# Designing an antibody Fv against a DUF2141 domain-containing protein from Carboxylicivirga

Target sequence: METVILSAKNRNEYVELTTGVKLVTIEVSRQNCKDVLLEVVDEQGQSKGKPLEKWLPQIKAKNIAGLRFMMNDFSTKPIEIKLTWK

Starting design, numbered sequentially along each chain: VH: QVQLVQSGGEVKKPGASVKVSCKASGYNIRLRITSWVRQAPGQGLEWMGWIFGLFGDTKYAQKVQGRVSMTIDTHTSTANMELRSLRSDDTAVYYCAKTPPRRVLGDDPSNMDVWGQGTTVTVSS VL: DVVMTQSPLSLPVTLGQPASISCRSSQSLDSLLYNNYLSWFQQRPGQSPRRLIYKASIRESGVPDRFSGSGSGTDFTLKISRVEAEDVGVYYCMQDMLFGSTFGGGTKVEIK

Folding the sequences together gives this model.
Amino acid sequence: METVILSAKNRNEYVELTTGVKLVTIEVSRQNCKDVLLEVVDEQGQSKGKPLEKWLPQIKAKNIAGLRFMMNDFSTKPIEIKLTWK
Amino acid sequence: QVQLVQSGGEVKKPGASVKVSCKASGYNIRLRITSWVRQAPGQGLEWMGWIFGLFGDTKYAQKVQGRVSMTIDTHTSTANMELRSLRSDDTAVYYCAKTPPRRVLGDDPSNMDVWGQGTTVTVSS
Amino acid sequence: DVVMTQSPLSLPVTLGQPASISCRSSQSLDSLLYNNYLSWFQQRPGQSPRRLIYKASIRESGVPDRFSGSGSGTDFTLKISRVEAEDVGVYYCMQDMLFGSTFGGGTKVEIK
């Protein structure tokens, strides 16, 4: 399990995926998911961003190089996001 | 497979600049961190910095801050490190590496580090 | 910056005997907020370094199981259960935190 913490001094985090990862499960509080954008980056470096709630609860990881979690401009308190995978 | 091939060795005078190139194959250099490490003759490894092309981020070691620039050319799949205002104590073998990821999901073989062969830079009058 | 201190600086060892290398950091590498990694690298004579251990204790693919890493916080150890001739070289610990990476000074392993 990996934990991403977004805060005022660390407003985004990038998480790489190895080629063996097939599925990522995302755990976040309902209140917090509206304050986070998730940008999914493919193996060609192209990305697609949506509010985190639109990606929940799972992302199929085929051809995905990484996940960028971004705190929106209005959020000030820390946000915890838990990731598990298979 | 995954490979980093560096430019050839160079001899420079004090005050000059050097540019060491590192060509990546077998992966998308923009999507991974490239680190630069040097080793003076008979000495240990010294981290110089890293670059992440996807977001344009760099971090440089304090000892070389202000004298170093790291760039990625995605078209040629090449990382470049330029060190300016060379001094004799910059004489070293310079390595590029596909660095261990700080935040990663998975632990399969694609999570392995890969190192270039090294580039000898000699600074002498 | 984080200072990494290795001991011993030189480690002569008899073939088939265990070896143990210590690495200490000037500040804790454990953090719930960040994945602060402690890695161990091997550099054989005349070769580029290679990673043996990452996240303090996870063995890199293809690394023999005689290599093991342990520790947390500020104190870390690399162990070789039975030294072989191919294990000759210099071993480095490295930390990777938000503000950059730092190598230890190295430990030279030799067969005596």
């Amino acid at each position: 399990m990996e934990t991403v913490i977004l805060s005022a001094k660390n407003r985004n985090e990038y998480v790489e995926l190895t080629t063996g990862v097939k599925l990522v499960t995302i755990e976040v509080s309902r209140q917090n998911c509206k304050d986070v954008l998730l940008e999914v980056v493919d193996e060609q470096g192209q990305s697609k961003g949506k509010p985190l709630e639109k990606w929940l609860p799972q992302i199929k990881a085929k051809n995905i190089a990484g996940l960028r979690f971004m705190m929106n401009d209005f959020s000030t308190k820390p946000i915890e996001i838990k990731l598990t995978w298979k | 497979q995954v490979q980093l091939v560096q430019s050839g060795g160079e001899v420079k005078k004090p005050g000059a600049s050097v540019k060491v190139s590192c060509k990546a194959s077998g992966y998308n250099i923009r999507l991974r961190i490239t680190s630069w490490v040097r080793q003076a003759p008979g000495q240990g490894l010294e981290w110089m910095g890293w670059i992440f092309g996807l977001f344009g981020d760099t971090k440089y070691a304090q000892k070389v801050q202000g004298r170093v620039s790291m760039t990625i050319d995605t078209h040629t799949s090449t990382a470049n490190m330029e060190l300016r205002s060379l001094r004799s104590d910059d004489t070293a073998v310079y390595y590029c590496a596909k660095t261990p990821p700080r935040r990663v999901l998975g632990d399969d073989p694609s999570n392995m580090d890969v190192w270039g062969q090294g580039t000898t830079v000699t600074v002498s009058s | 910056d984080v200072v990494m201190t290795q001991s011993p600086l030189s480690l002569p060892v008899t073939l088939g005997q265990p070896a143990s290398i210590s690495c200490r950091s000037s500040q804790s590498l454990d953090s719930l907020l960040y994945n602060n990694y402690l890695s161990w690298f091997q550099q054989r004579p005349g070769q580029s370094p290679r990673r043996l251990i990452y996240k303090a204790s996870i063995r890199e693919s293809g690394v023999p199981d005689r290599f093991s890493g342990s520790g947390s916080g500020t104190d870390f150890t690399l162990k070789i259960s039975r030294v072989e001739a191919e294990d000759v070289g210099v071993y480095y610990c490295m930390q990777d935190m938000l503000f950059g990476s730092t190598f230890g000074g190295g430990t030279k392993v030799e067969i005596k």

All structures and binding effects here are model predictions, and experiments might show something different.

## Trial 1

With heavy-chain p.Leu105Tyr in place, the binder is predicted to fall far short of the starting design, which serves as the reference. In CDR-H3, Leu105 nestles among target Glu2, Val15, Leu17, Val24, Leu83 and Trp85, while its backbone hydrogen-bonds to target Glu16 and Thr18. The mutant has no reliable binding pose. Tyrosine is probably too bulky and polar for this mostly hydrophobic pocket.

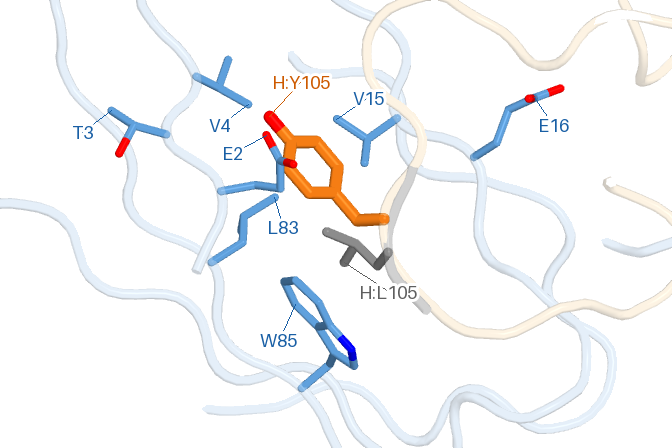
Heavy-chain p.Leu105Tyr, overlaid on the reference pose near target Glu2, Val15, Leu83 and Trp85, with the old side chain gray, the new one orange and target residues blue. In every panel, a dashed line is a polar contact in that particular model; the text follows the consensus of the predictions, so the two can differ.

## Trial 2

In the variant combining heavy-chain p.Phe52Ser/p.Phe55Ser with light-chain p.Leu32Ile, predicted recognition of the target is far poorer. Both CDR-H2 phenylalanines rest against target Tyr14, and Phe55 also meets target Arg68. Light-chain Leu32 only grazes target Ile5. No convincing complex forms, plausibly because serine cannot replace the broad surface of a ring, although the three effects are not separated.

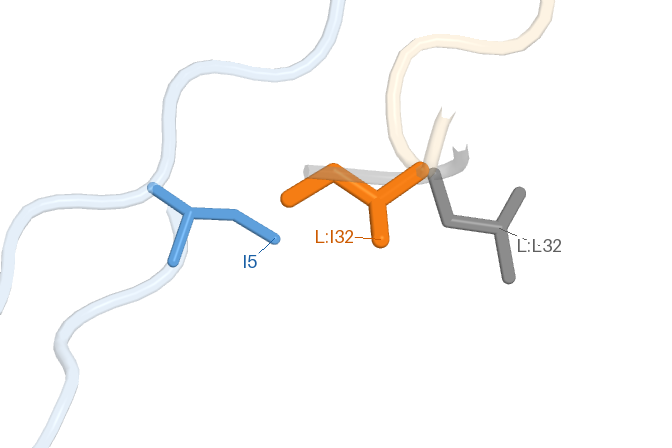
Light-chain p.Leu32Ile, overlaid on the reference pose beside target Ile5.

## Trial 3

Should heavy-chain p.Leu105Phe be made, recognition is expected to deteriorate sharply. Phenylalanine lacks tyrosine's hydroxyl, yet it too leaves the binder without a dependable pose. This suggests that the pocket between target Val15, Leu17 and Trp85 selects for size and shape as well as hydrophobicity.

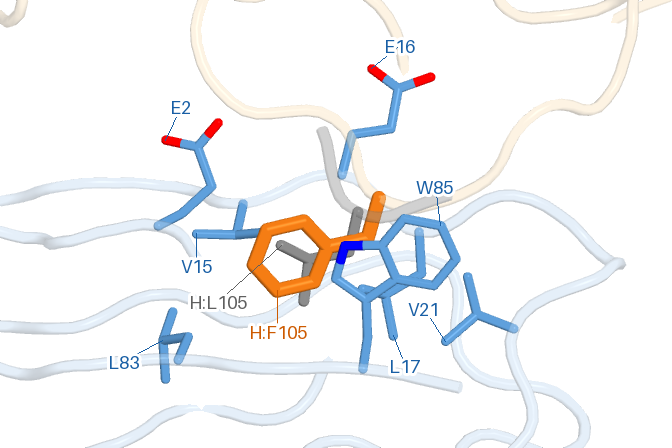
Heavy-chain p.Leu105Phe with target Val15, Leu17, Leu83 and Trp85.

## Trial 4

The heavy-chain p.Leu31Asn mutant looks like a large step backward in predicted binding. Leu31, in CDR-H1, lies against target Glu43 and Gly45, and with asparagine the binder's placement becomes uncertain. A polar amide may be costly to bury where leucine supplies nonpolar cover. Because this is a single mutation, it shows that even a modest contact position can matter greatly.

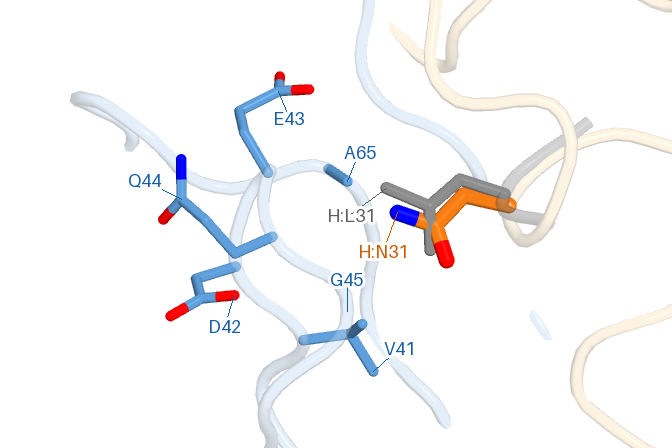
Heavy-chain p.Leu31Asn, overlaid on the reference pose near target Val41, Glu43 and Gly45.

## Trial 5

For heavy-chain p.Phe55Asn, the computed binding verdict is strongly unfavorable. Changing this one partner of target Tyr14 and Arg68 is enough to leave no trustworthy pose. An aromatic ring can pack against both a tyrosine and the flat face of an arginine, which a small amide probably does poorly.

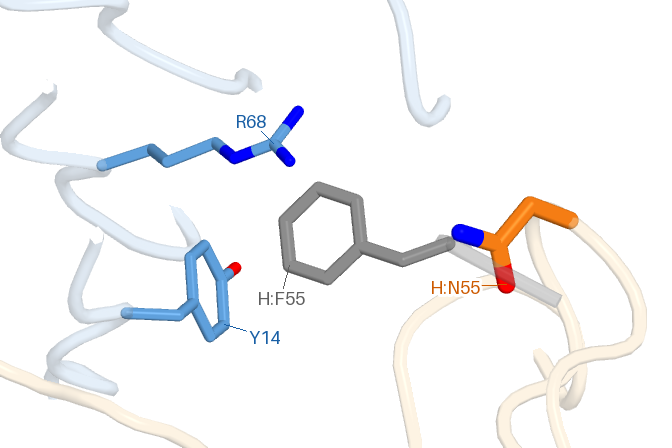
Heavy-chain p.Phe55Asn, overlaid on the reference pose beside target Tyr14 and Arg68.

## Trial 6

With heavy-chain p.Leu105Trp in place, the modelled binder greatly underperforms the reference. Like the other aromatic residues tried here, tryptophan yields no well-defined complex. Its double ring presumably overfills the pocket and may push the loop backbone away from target Glu16 and Thr18.

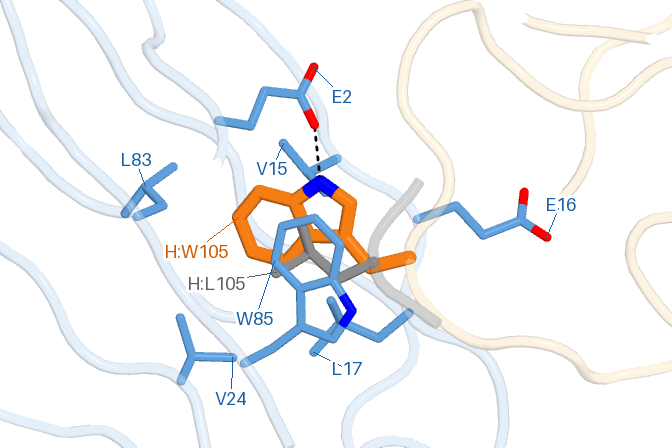
Heavy-chain p.Leu105Trp with target Val15, Leu17, Val24 and Trp85.

## Trial 7

In the heavy-chain p.Leu105Pro/p.Gly106Leu variant, predicted recognition is much poorer. Proline lacks the backbone NH with which Leu105 can pair to the target strand. The neighboring leucine adds bulk where Gly106 just skims target Thr18, Val21 and Trp85. Either mutation could explain why the binder finds no clear position.

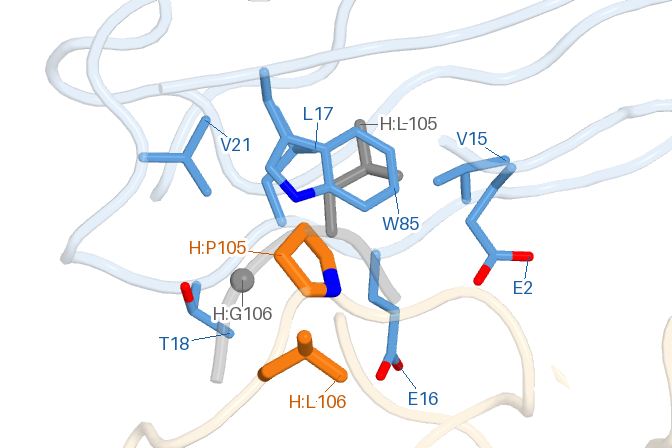
Heavy-chain p.Leu105Pro/p.Gly106Leu with target Glu16, Thr18, Val21 and Trp85.

## Trial 8

Should heavy-chain p.Leu105Pro be made alone, predicted recognition again deteriorates severely. Proline is thus sufficient to unsettle the pose, even with Gly106 retained. Its short ring probably underfills the pocket while disrupting backbone pairing along target Glu16 to Thr18.

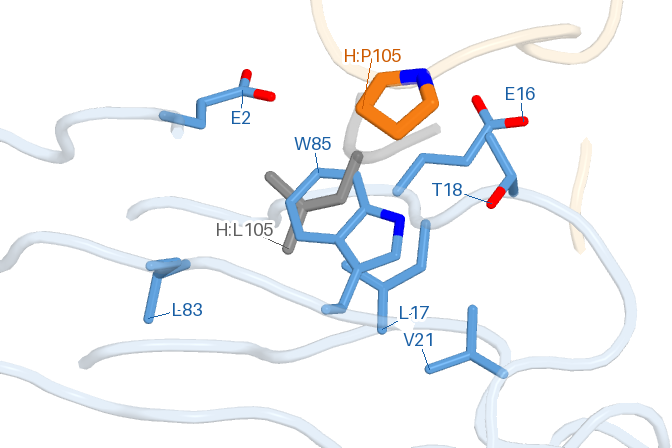
Heavy-chain p.Leu105Pro with target Glu16, Leu17, Thr18 and Trp85.

## Trial 9

The heavy-chain p.Arg103Asn/p.Val104Thr/p.Asp108Ser mutant looks like a major setback in modelled binding. Arg103 forms salt bridges with target Glu2 and Glu13 and a hydrogen bond to the backbone of target Thr3. Asn103 loses these, retaining only packing with target Val15 and backbone pairing with target Glu16.

Thr104 hardly reaches target Glu16, against which Val104 packs, and Ser108 lacks the hydrogen bonds of Asp108 to target Thr18, Thr19 and Gly20. This thinning of CDR-H3 contacts is a likely cause, but no single mutation can be blamed.

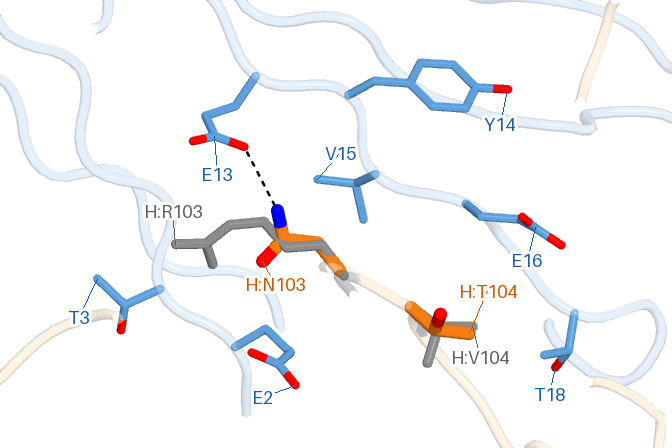
Heavy-chain p.Arg103Asn/p.Val104Thr with target Glu2, Glu13, Val15 and Glu16.

## Trial 10

For heavy-chain p.Phe52Leu/p.Asp108Asn with light-chain p.Leu33Phe, the predicted verdict is unfavorable. Heavy-chain Leu52 still meets target Tyr14, and light-chain Phe33 preserves the contact with target Ile5. Heavy-chain Asn108 stays against target Thr18 but gives up the hydrogen bonds to target residues 18–20. A neutral amide may accept these bonds less well than a carboxylate, though the other two mutations could also contribute.

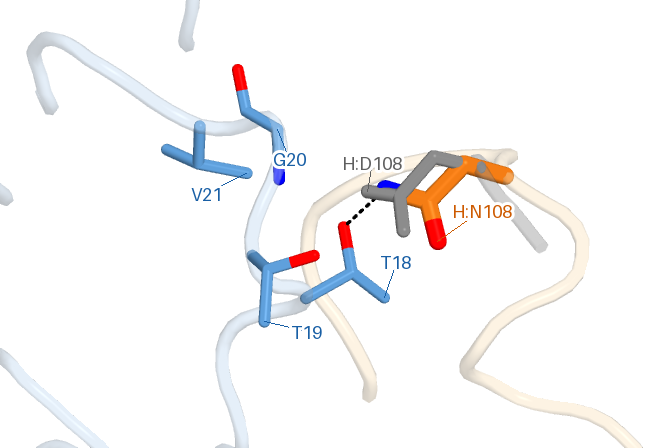
Heavy-chain p.Asp108Asn with target Thr18, Thr19 and Gly20.

## Trial 11

With heavy-chain p.Leu54Tyr/p.Phe55Ile and light-chain p.Asn35Thr in place, the binder is predicted to trail the reference by a wide margin. Heavy-chain Leu54 sits against target Tyr14 and Val41, whereas light-chain Asn35 merely brushes target Glu2. The variant cannot be placed reliably. Loss of the Phe55 ring would fit trials 2 and 5, but crowding by Tyr54 is also possible.

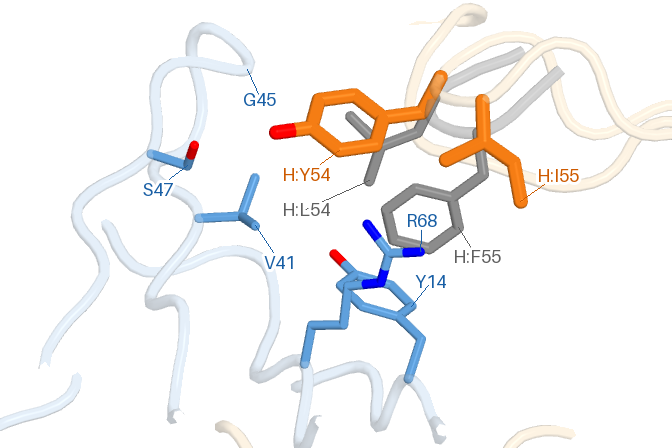
Heavy-chain p.Leu54Tyr/p.Phe55Ile, overlaid on the reference pose near target Tyr14, Val41 and Arg68.

## Trial 12

In the variant joining heavy-chain p.Asn28Asp/p.Leu105Pro with light-chain p.Lys55Arg, computed recognition is far poorer. In the reference, heavy-chain Asn28 lies at the fringe of target Glu43 and Gln44, and light-chain Lys55 forms a salt bridge with target Glu2. No credible pose emerges. Since Pro105 alone has that effect, the trial says little about the other mutations.

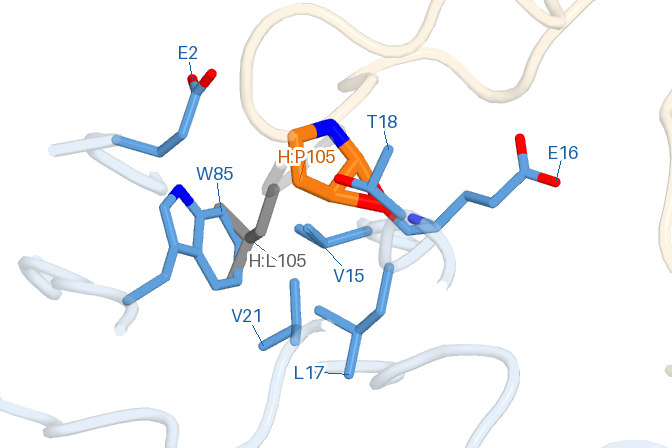
Heavy-chain p.Leu105Pro with target Val15, Glu16, Thr18 and Trp85.

## Trial 13

Should heavy-chain p.Arg32Lys be made, recognition is predicted to improve, and this variant becomes the reference. Like arginine, lysine at this CDR-H1 position packs against target Glu16 and forms a salt bridge with it. A positive charge suits that acidic partner, but the unchanged contacts do not explain the gain.

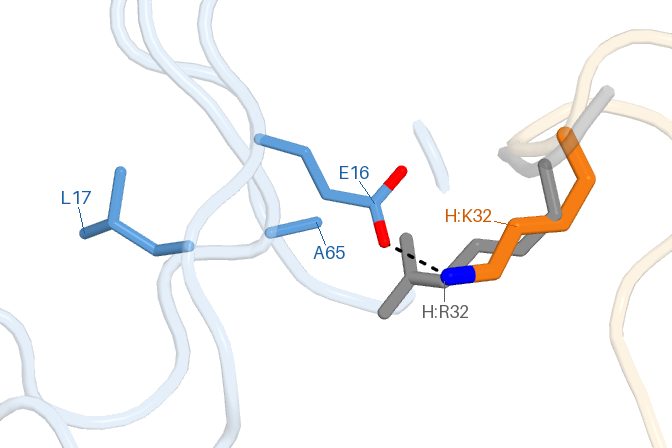
Heavy-chain p.Arg32Lys with target Glu16, Leu17 and Ala65.

## Trial 14

The heavy-chain p.Val104Ile/p.Leu105Ile mutant looks like a step backward in predicted binding, and neither mutation is kept. Ile105 preserves the backbone bonds and the pocket contacts except that with target Leu83. Ile104 touches target Thr18 as well as Glu16. Elsewhere, light-chain Phe99 gains contact with target Lys9, while heavy-chain Asp108 loses its hydrogen bond to target Thr19. The two isoleucines may shift the loop, but their individual effects are unresolved.

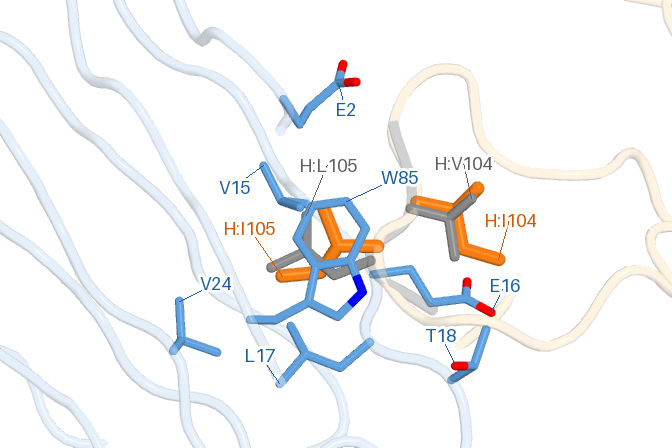
Heavy-chain p.Val104Ile/p.Leu105Ile with target Glu16, Leu17, Thr18 and Trp85.

## Trial 15

For heavy-chain p.Gly53Ala/p.Pro101His/p.Arg103His, the computed verdict is favorable, and all three mutations join Lys32 in the new reference. His101 reaches target Tyr14 in addition to Glu16, which Pro101 already touches. His103 trades the salt bridges to target Glu2 and Glu13 for hydrogen bonds and loses the bond to target Thr3. It adds packing against target Glu2 and Val4 and keeps the backbone pairing with target Glu16.

Position 53 has no persistent target contact before or after, and heavy-chain Val104 no longer packs against target Glu16. The histidine rings may help by combining packing surface with polar atoms, although the gain belongs to the set.

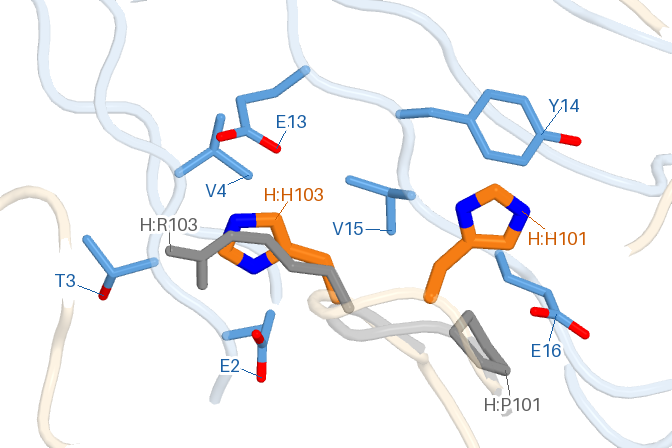
Heavy-chain p.Pro101His/p.Arg103His with target Glu2, Glu13, Tyr14 and Glu16.

## Trial 16

With heavy-chain p.Leu105Ile/p.Asp107Pro in place, the binder is predicted to outbind the reference, and both mutations are kept. Ile105 again makes all of leucine's contacts except that with target Leu83. Whereas Asp107 scarcely touches target Thr18, Pro107 hydrogen-bonds to it through the backbone and rests on target Gly20.

Elsewhere in the heavy chain, His101 gains a hydrogen bond to target Glu16, and Pro109 takes over from Asp108 in packing against target Thr18. Lys32 loses its packing with target Glu16, and His103 its hydrogen bond to target Glu13. Proline may stiffen the loop in a useful shape, but neither mutation is tested alone. Comparison with trial 14 suggests that the value of Ile105 depends on its surroundings.

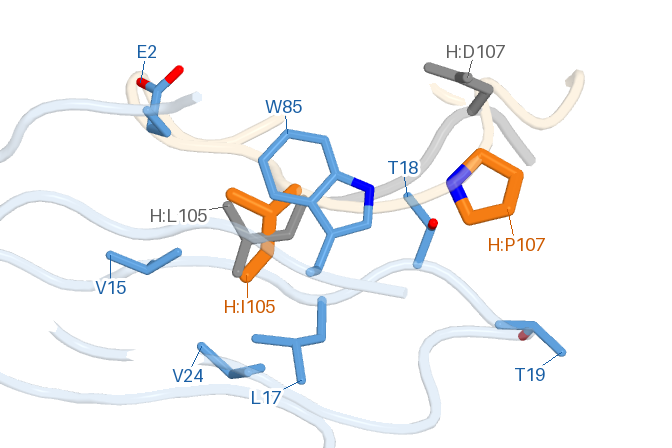
Heavy-chain p.Leu105Ile/p.Asp107Pro with target Val15, Leu17, Thr18 and Trp85.

## The final design

The best design is that of trial 16, carrying heavy-chain p.Arg32Lys/p.Gly53Ala/p.Pro101His/p.Arg103His/p.Leu105Ile/p.Asp107Pro and an unchanged light chain. It is predicted to bind far better than the starting design, and its interface is modelled with confidence.

Final sequence: VH: QVQLVQSGGEVKKPGASVKVSCKASGYNIRLKITSWVRQAPGQGLEWMGWIFALFGDTKYAQKVQGRVSMTIDTHTSTANMELRSLRSDDTAVYYCAKTPHRHVIGPDPSNMDVWGQGTTVTVSS VL: DVVMTQSPLSLPVTLGQPASISCRSSQSLDSLLYNNYLSWFQQRPGQSPRRLIYKASIRESGVPDRFSGSGSGTDFTLKISRVEAEDVGVYYCMQDMLFGSTFGGGTKVEIK

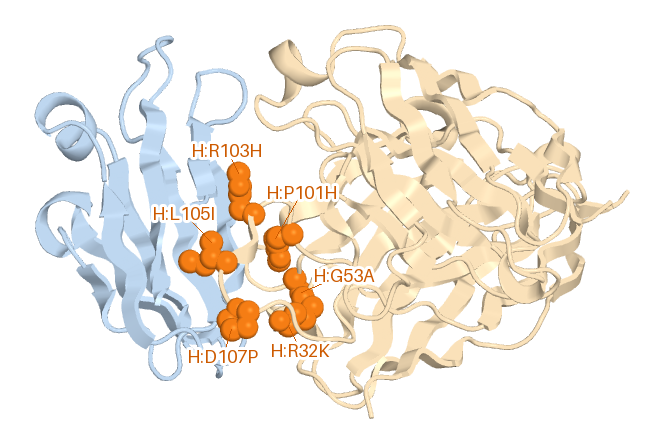
The whole final complex, with the target pale blue, the binder pale orange and side chains that differ from the start shown as orange spheres.

## What the target wants from a binder

The predictions favor a CDR-H3 that pairs its backbone with target Glu16 and Thr18 and places a branched aliphatic side chain among target Val15, Leu17, Val24 and Trp85. At heavy-chain position 105, this means leucine or, in a suitable loop, isoleucine. Heavy-chain His101, His103 and Pro107 accompany it in the best design, though each arrives with other mutations.

Around this anchor, the models favor heavy-chain Phe55 against target Tyr14 and Arg68, supported by hydrophobic residues at positions 52 and 54, and heavy-chain Leu31 against target Glu43. The target's acidic residues take positive or hydrogen-bonding partners: heavy-chain Lys32 and His101 for Glu16, heavy-chain Arg102 for Glu13, and heavy-chain His103 and light-chain Lys55 for Glu2.

In the heavy chain, the predictions argue most clearly against aromatic residues or proline at position 105 and asparagine at 31 or 55. Shortening the polar side chains at 103 and 108 to asparagine and serine also appears risky, on the evidence of one combined trial.